# Designing an antibody against a Porphyromonas helix-turn-helix protein

The target is a helix-turn-helix domain-containing protein from Porphyromonas, possibly one domain of a larger chain. The binder, an antibody Fv, meets it along a C-terminal strand and the neighboring helices.

Target sequence: MTAQEIQQEIGRLREEQKITKYKVIKDGVMSSTTAITNFESGAQTAQITTIERYLDYLGYKLEVVPQ

Starting antibody: VH: QVQLVQSGAEVKKPGSSVKVSCKASGGTLSNLVIGWVRQAPGQGLEWVGSVFALYGTTNYARKFQGRVTITADKSSNIAYMELTSLRFEDTAVYYCAREYAIRIGGFLIVNKGGMDVWGQGTTVTVSS VL: QSALTQPPSASGSPGQSVTISCTGTYNDGGYYSTVSWYQQHAGKVPKLMIFENNRRASGVPDRFSGSKSGNTASLTVSGLQAEDEADYYCSSYNYATDSVVFGGGTKLTVL

This is the structural model for those sequences.
């Protein structure tokens, strides 16, 4: 469930940075507001490459750490 | 809160090496990315490189590739930057700094170059 | 050589606003990530003021604001106070070189 938690955190970071869902689409990161809403809900695990692309857009790099 | 405390000033001759230490307190070094930034007298800030302390993985500015080694000793909670073949132009204040990061379960998401905690700086003077 | 261009100086009177530019920032998957801004008083260590283009670091007053549009990031200092007199640096991560790059710095003078 860690990937889904990261997806939810991406949503919080987007809101903290005051980036609208429309801006995310305009910048070519995601395809639609529905795709963003589904992704940020964390209901289904996204591909790691999608998670990394969104984090990259927000200025972040993903690192693996021991649990 | 994490604090970074650096080793004292150094005076070195051209061609020699210097190793600056950066001790973390108030938290463990293991979960940190430590960047190194220098500032020559009257000049701006210049990034040297970084280390992710947990795995010892490094990134160096191209300018310093081959002369710099950045390491982390998790047991002592100290990161190091060693610069070899010193030149007069290496005279600078050398800072260590923590990159901002968020921990989520088995992952750390690290802000690329956003350095929120800085050491006090270490003056390195290269003179004959 | 910095790829991030800042004016070497800026000035304003107490209570006014000053905007410092940082040009060359670019995040469409090729060159630069989000922009950070640092304040450095003479003889002191740098202090993070803004990161993620527009997010204030902890304890930074809201008269400091950041923005980014296209290739240019901006730091705006409103309600200028004497203690705002300092050097200001932008920085960003360059994807092509996998490195952090700093701008050349801007000396802000409060008149």
């Amino acid at each position: 469930m860690t990937a889904q938690e990261i997806q939810q955190e991406i949503g919080r970071l987007r809101e903290e940075q005051k980036i609208t869902k429309y801006k995310v689409i305009k910048d070519g990161v995601m395809s639609s507001t529905t795709a963003i809403t589904n992704f940020e809900s964390g209901a289904q695990t996204a591909q790691i490459t999608t998670i990394e692309r969104y984090l990259d857009y927000l200025g972040y790099k993903l690192e693996v750490v021991p649990q | 809160q994490v604090q970074l405390v650096q080793s004292g000033a150094e005076v070195k001759k051209p061609g020699s090496s210097v190793k600056v230490s950066c001790k973390a307190s108030g938290g463990t070094l293991s979960n940190l990315v430590i960047g190194w930034v220098r500032q020559a007298p009257g000049q701006g800030l210049e990034w040297v490189g970084s280390v992710f302390a947990l795995y010892g993985t490094t990134n160096y500015a191209r300018k310093f590739q081959g002369r710099v080694t950045i390491t982390a000793d998790k047991s002592s909670n100290i990161a190091y930057m060693e610069l070899t073949s010193l030149r007069f132009e290496d005279t600078a204040v050398y800072y260590c700094a923590r990159e901002y990061a968020i921990r989520i379960g088995g992952f750390l998401i690290v802000n690329k170059g956003g350095m929120d905690v800085w050491g006090q700086g270490t003056t390195v003077t290269v003179s004959s | 050589q910095s790829a991030l261009t800042q004016p070497p100086s800026a000035s304003g009177s107490p209570g006014q606003s000053v905007t410092i530019s940082c040009t060359g920032t670019y995040n469409d998957g090729g060159y630069y990530s989000t922009v950070s801004w640092y304040q450095q008083h003479a003889g002191k260590v740098p202090k993070l003021m803004i990161f993620e283009n527009n997010r204030r670091a902890s304890g930074v007053p809201d008269r400091f604001s950041g923005s980014k549009s296209g290739n240019t990031a901006s730091l705006t200092v409103s309600g200028l106070q004497a203690e705002d007199e300092a050097d200001y640096y932008c920085s960003s991560y360059n994807y092509a070189t996998d490195s952090v790059v700093f701008g050349g710095g801007t000396k802000l003078t409060v008149l």

Numbering runs sequentially along each chain, without an antibody numbering scheme. Initially, the heavy-chain CDR-H3 loop pairs backbone to backbone with the target strand at K61, E63 and V65, while the light chain reaches target E16, Q17 and D56.

All structures and binding outcomes here are predictions, with no measured affinities behind them. Each variant is built on and compared with the current lead, beginning with the starting antibody.

## Heavy-chain Y100->L and G106->N

Q: Does the variant with heavy-chain Y100->L and G106->N lose affinity for the target?

A: No, predicted affinity is preserved, and the current lead stays. Leucine gives up the tyrosine's packing on target Y60. Asparagine keeps the backbone hydrogen bond to target V65 and adds contact with Q67. The changes may offset each other, or both may matter little.

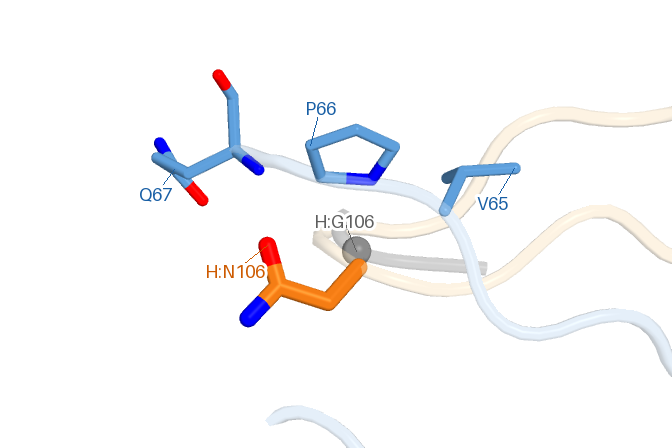
Heavy-chain G106->N near target V65, P66 and Q67, with the old side chain gray, the new one orange and target residues blue. The close-ups each come from a single predicted structure, whose polar contacts are dashed; some don't hold up in repeat predictions, and the text doesn't count them.

## Heavy-chain N111->S and G113->D

Q: Do heavy-chain N111->S and G113->D hurt or help binding?

A: They are predicted to help, and both enter the current lead. Serine rests against target Y60 as asparagine did, and neither residue at heavy-chain 113 holds a target contact. The contacts do not explain the gain, though replacing a flexible glycine might steady CDR-H3.

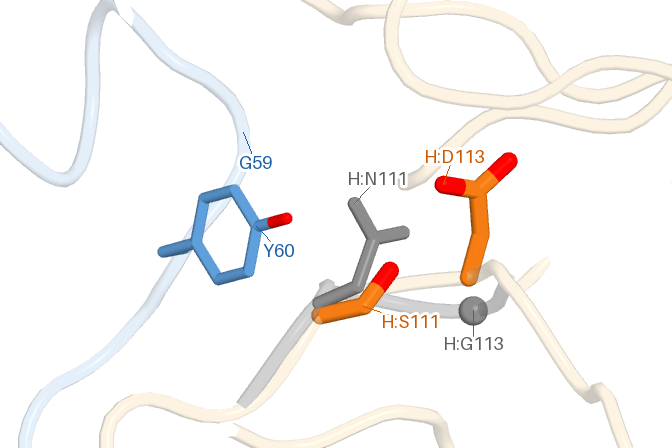
Heavy-chain N111->S and G113->D with target G59 and Y60.

## Heavy-chain S111->N

Q: Is heavy-chain S111->N an improvement over the current lead?

A: No, it is predicted to be on par and is set aside. Asparagine adds a hydrogen bond to the existing packing on target Y60, and heavy-chain I109 picks up target I6. Since undoing the serine costs nothing apparent, G113->D probably supplied the preceding gain.

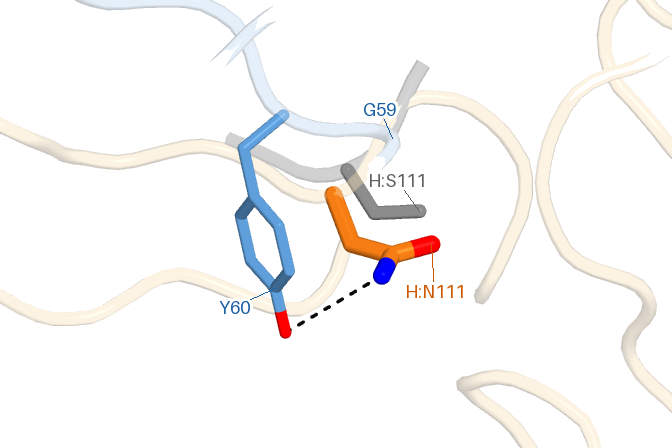
Heavy-chain S111->N beside target G59 and Y60.

## Light-chain Y32->R

Q: Does the light-chain Y32->R variant lose affinity?

A: No, modelled affinity holds, and the current lead is unchanged. The tyrosine in CDR-L1 has no lasting target contact, whereas arginine lies against target Y57. A long, flexible side chain at the rim may gain too little to pay for being held still.

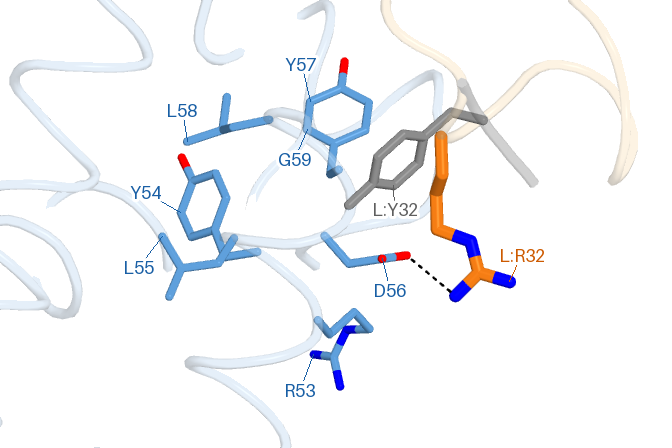
Light-chain Y32->R with the target segment from R53 to G59.

## Heavy-chain I102->N

Q: Does heavy-chain I102->N hurt or help binding?

A: It hurts in the prediction and is dropped. In the current lead, isoleucine packs against target E9 and L13, but asparagine only grazes E9. A polar amide is probably a poor cover for the leucine and the hydrocarbon stem of the glutamate.

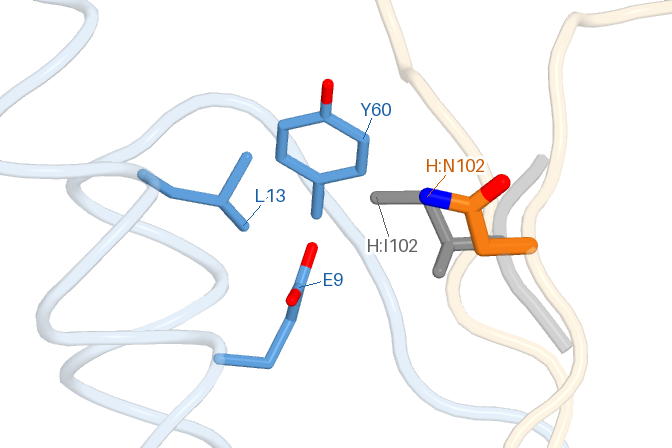
Heavy-chain I102->N among target E9, L13 and Y60.

## Heavy-chain I104->L and light-chain T34->A

Q: Does combining heavy-chain I104->L with light-chain T34->A improve on the current lead?

A: No, it is a predicted step backward, so neither is kept. Leucine retains target I6 and E9 but loses E5. Threonine brushes target Y57, L58 and G59, while alanine brushes Q17 and L58. Light-chain E52 also loses its hydrogen bond to target Q17 and sits near the like-charged E16. Either edit could be responsible.

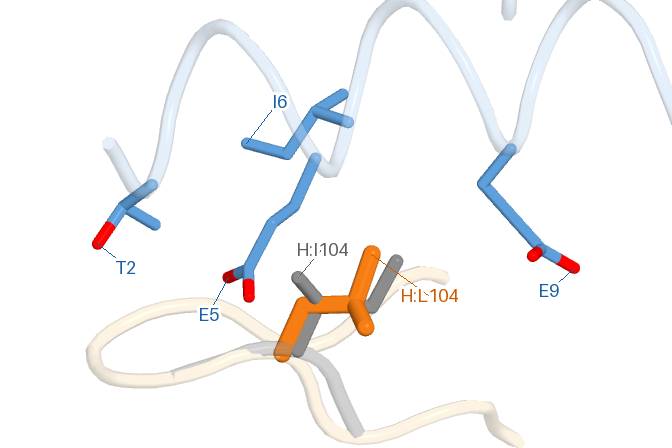
Heavy-chain I104->L against target T2, E5, I6 and E9.

## Heavy-chain G106->V and F107->V

Q: Does the variant with heavy-chain G106->V and F107->V lose affinity?

A: Yes, affinity is predicted to fall, and the pair is discarded. The backbone bond from position 106 to target V65 survives. Phenylalanine covers target I6, L62 and V64, whereas valine reaches only I6 and L62. Underfilling this hydrophobic patch is a plausible cause, but a branched residue at 106 could also strain the loop.

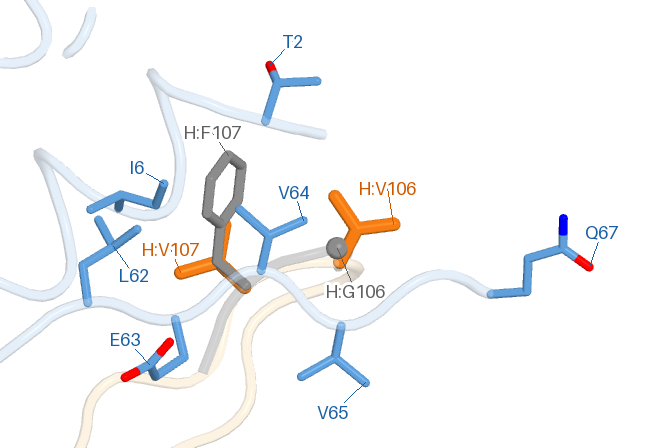
Heavy-chain F107->V and G106->V near target I6, L62, V64 and V65.

## Heavy-chain Y100->F and I102->H

Q: Do heavy-chain Y100->F and I102->H hurt or help binding?

A: They hurt badly in the model, and the current lead stands. Phenylalanine only skims target Y60, where tyrosine packed. Histidine trades isoleucine's packing on target E9 and L13 for a hydrogen bond to E9. Light-chain E52 and N54 both lose hydrogen bonds to target Q17. The blame cannot be divided, but the result fits a preference for a nonpolar residue at 102.

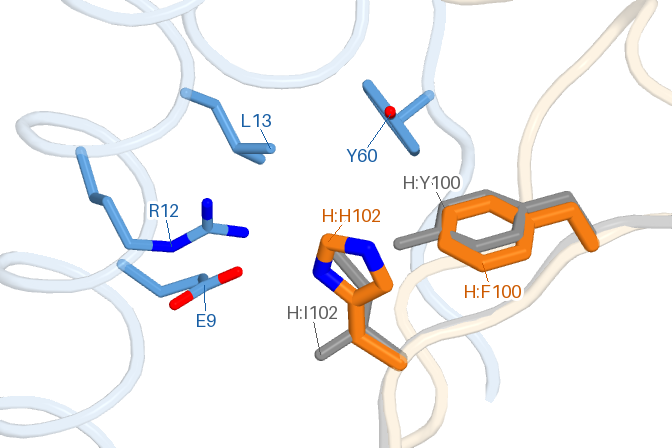
Heavy-chain I102->H and Y100->F with target E9, R12, L13 and Y60.

## Light-chain T34->K

Q: Is light-chain T34->K an improvement over the current lead?

A: Yes, it is a predicted improvement and joins the current lead. Where threonine makes only glancing contact, lysine hydrogen-bonds to target Q17 and the backbone of Y57, and packs on L58 and G59. Its length probably lets the amine reach these acceptors, and a positive charge suits the exposed carbonyls at a helix's C-terminal end.

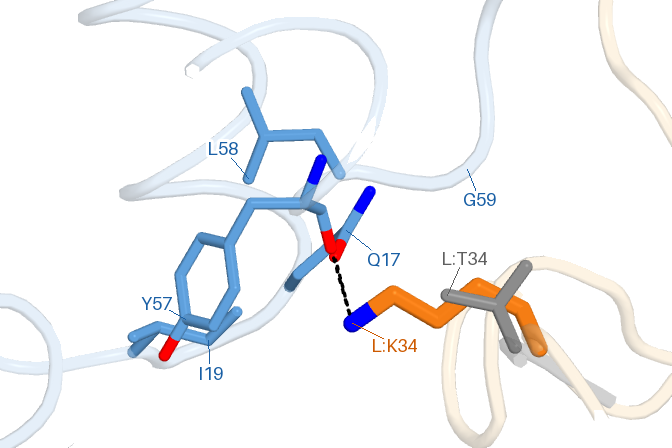
Light-chain T34->K among target Q17, I19, Y57, L58 and G59.

## Light-chain N94->D

Q: Does the light-chain N94->D variant lose affinity?

A: No, computed affinity is about the same, and the edit is left out. Neither side chain engages the target from this CDR-L3 position, so the added charge seems to have little to act on.

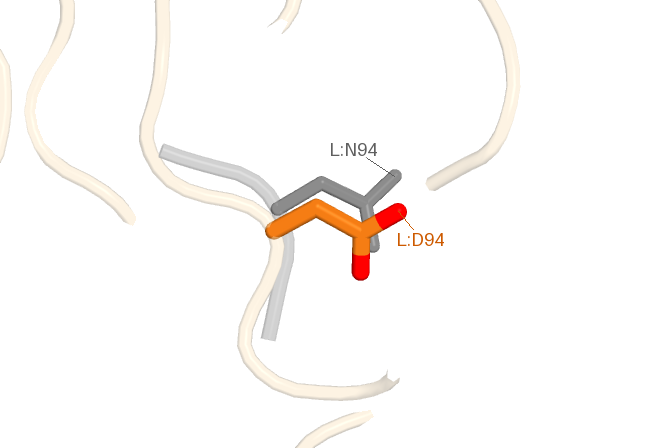
Light-chain N94->D, with no target residue close enough to draw.

## Heavy-chain G106->N

Q: Does heavy-chain G106->N alone hurt or help binding?

A: Neither, by prediction, so glycine stays. Asparagine again keeps the backbone bond to target V65 and touches Q67, while light-chain K34 slips off target G59. Extra contact with the target's last residue appears to be worth little.

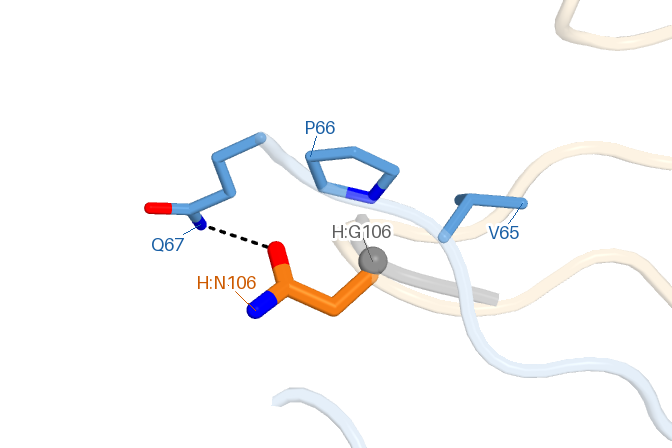
Heavy-chain G106->N beside target V65, P66 and Q67.

## Light-chain Y32->Q

Q: Is light-chain Y32->Q an improvement over the current lead?

A: No, it is modelled as on par and is not adopted. Glutamine, like tyrosine, finds no stable partner on the target. Light-chain Y31 gains packing on target Y57 and light-chain K34 loses target G59, with no evident net effect.

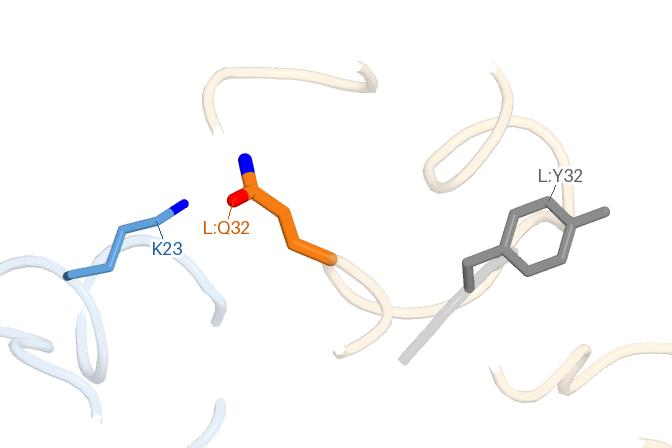
Light-chain Y32->Q near target K23, with the old binder laid onto the new pose.

## Light-chain Y32->Q and S33->G

Q: Does the variant with light-chain Y32->Q and S33->G lose affinity?

A: No, affinity is expected to be preserved, and the current lead remains. Position 32 still stays clear of the target, and glycine removes serine's faint touch on target G59. Both side chains seem dispensable.

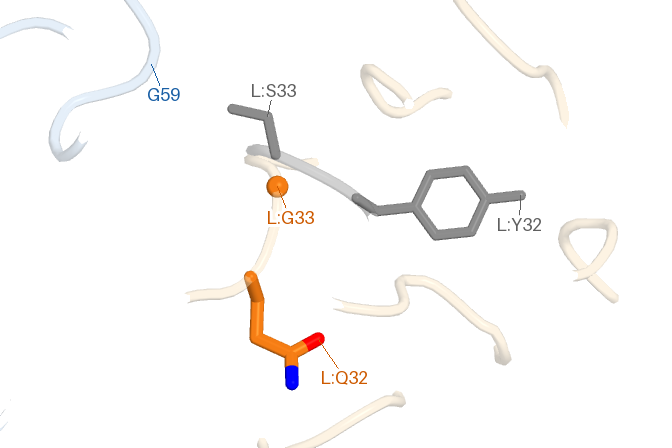
Light-chain S33->G and Y32->Q with target G59.

## Heavy-chain S111->N and light-chain A96->S

Q: Do heavy-chain S111->N and light-chain A96->S hurt or help binding?

A: Neither effect is predicted, and the pair is passed over. Asparagine again adds a hydrogen bond to target Y60, while light-chain 96 stays out of contact. Heavy-chain V110 gains packing on target K61, and light-chain Y32 on target V29 and Y57, but light-chain K34 loses target G59. More contacts need not mean a better design.

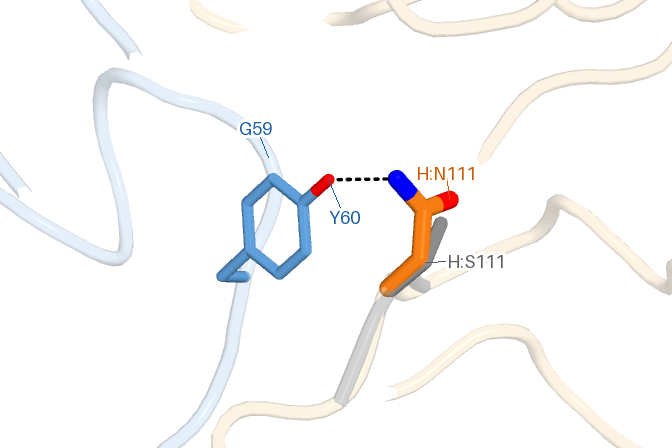
Heavy-chain S111->N next to target G59 and Y60.

## Heavy-chain F52->A and I104->M

Q: Does combining heavy-chain F52->A with I104->M improve on the current lead?

A: No, it is a large predicted step backward and is rejected. Alanine loses the ring's packing on target E63, and methionine keeps target E5 and E9 but misses I6. The pose shifts: heavy-chain L54 and Y55 give up contacts along target V64 to P66 and meet R12. Either edit may remove a support that holds the antibody in place.

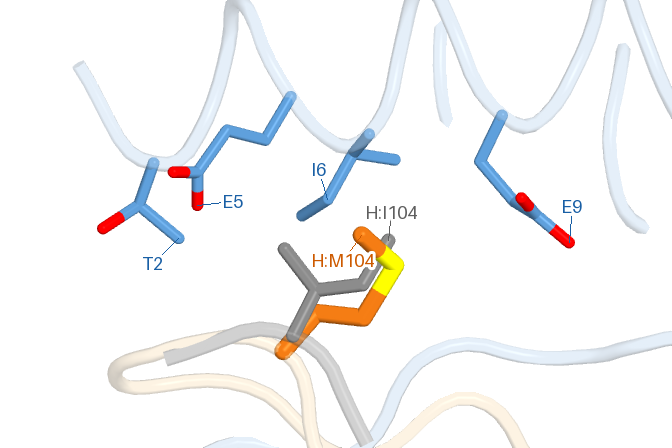
Heavy-chain I104->M against target T2, E5, I6 and E9.

## Heavy-chain L54->A and S111->N

Q: Does the variant with heavy-chain L54->A and S111->N lose affinity?

A: No, it gains predicted affinity and becomes the current lead. Alanine in CDR-H2 keeps target P66 but releases V65, and neighboring heavy-chain Y55 now packs on target V64 and P66. Asparagine hydrogen-bonds to target Y60, and heavy-chain V110 packs on target K61. Heavy-chain R103 loses its backbone bond to target P66, and light-chain K34 loses target G59.

Because S111->N made little difference earlier, L54->A is the likelier contributor, perhaps by making room for the neighboring tyrosine, although it is never tested alone.

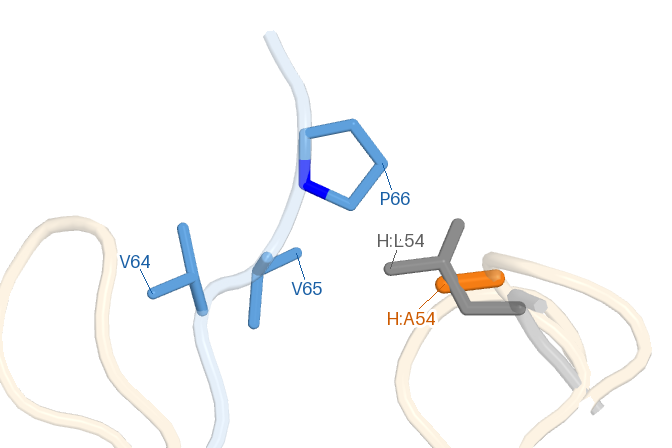
Heavy-chain L54->A beside target V64, V65 and P66.

## Heavy-chain I104->N and N111->Y

Q: Do heavy-chain I104->N and N111->Y hurt or help binding?

A: They are predicted to hurt severely and are not kept. The model cannot place this variant reliably, so its contacts are unknown. The edits replace the isoleucine on target E5, I6 and E9 and the asparagine bonded to target Y60. Lost hydrophobic packing or crowding by the new ring could each be at fault.

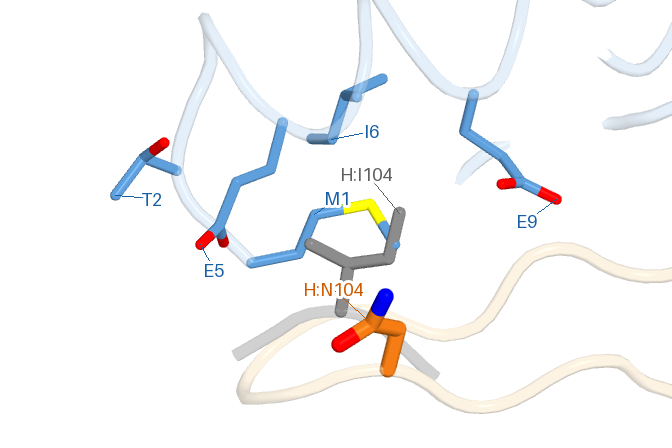
Heavy-chain I104->N with target M1, T2, E5, I6 and E9.

## Heavy-chain Y100->R and light-chain Y93->F

Q: Does pairing heavy-chain Y100->R with light-chain Y93->F improve on the current lead?

A: No, predicted binding is far worse, and both are dropped. Arginine loses the packing on target Y60, while light-chain 93 contacts the target in neither form. Heavy-chain I102 leaves target E9 and L13, heavy-chain N111 loses its bond to Y60, and light-chain E52 nears the like-charged target E16. The earlier Y100->L variant tolerated losing Y60, so the cause may be wider disruption from the new charge or the missing light-chain hydroxyl.

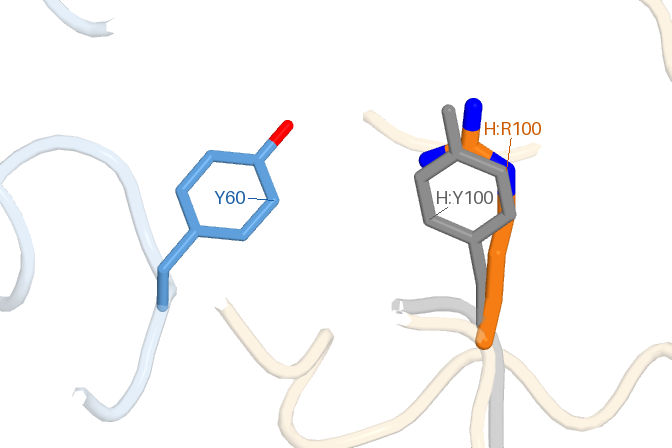
Heavy-chain Y100->R near target Y60.

## The resulting design

The best design carries heavy-chain L54->A and G113->D and light-chain T34->K, with heavy-chain 111 back at asparagine. It is predicted to bind far better than the start, with a confidently modelled interface.

Final antibody: VH: QVQLVQSGAEVKKPGSSVKVSCKASGGTLSNLVIGWVRQAPGQGLEWVGSVFAAYGTTNYARKFQGRVTITADKSSNIAYMELTSLRFEDTAVYYCAREYAIRIGGFLIVNKDGMDVWGQGTTVTVSS VL: QSALTQPPSASGSPGQSVTISCTGTYNDGGYYSKVSWYQQHAGKVPKLMIFENNRRASGVPDRFSGSKSGNTASLTVSGLQAEDEADYYCSSYNYATDSVVFGGGTKLTVL

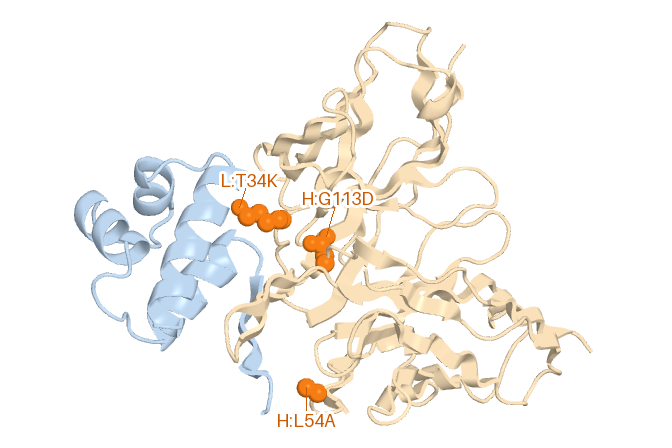
The whole final complex, with the target pale blue, the binder pale orange and side chains that differ from the start as orange spheres.

## What this target wants from a binder

The predictions favor a CDR-H3 that pairs with the target strand and lays hydrophobic side chains beside it: heavy-chain I102 on target E9 and L13, I104 on E5, I6 and E9, and F107 on I6, L62 and V64. Heavy-chain Y100 and N111 meet target Y60, though serine also serves at 111. In CDR-H2, the favored arrangement is aromatic F52 and Y55 around a small residue at 54. Aspartate is favored at heavy-chain 113, despite making no steady contact.

On the polar side, the models favor a long hydrogen-bond donor, lysine, at light-chain 34, with light-chain E52 and N54 also holding target Q17. Heavy-chain K112 and light-chain Y95 engage target D56, though neither is varied here. The edits at light-chain 32, 33, 94 and 96 offer little.

The predictions argue against a polar residue at heavy-chain 102. From paired edits only, they also caution against replacing heavy-chain I104, shrinking F52 or F107, putting arginine at 100 or tyrosine at 111, and disturbing the hydrogen bonds to target Q17.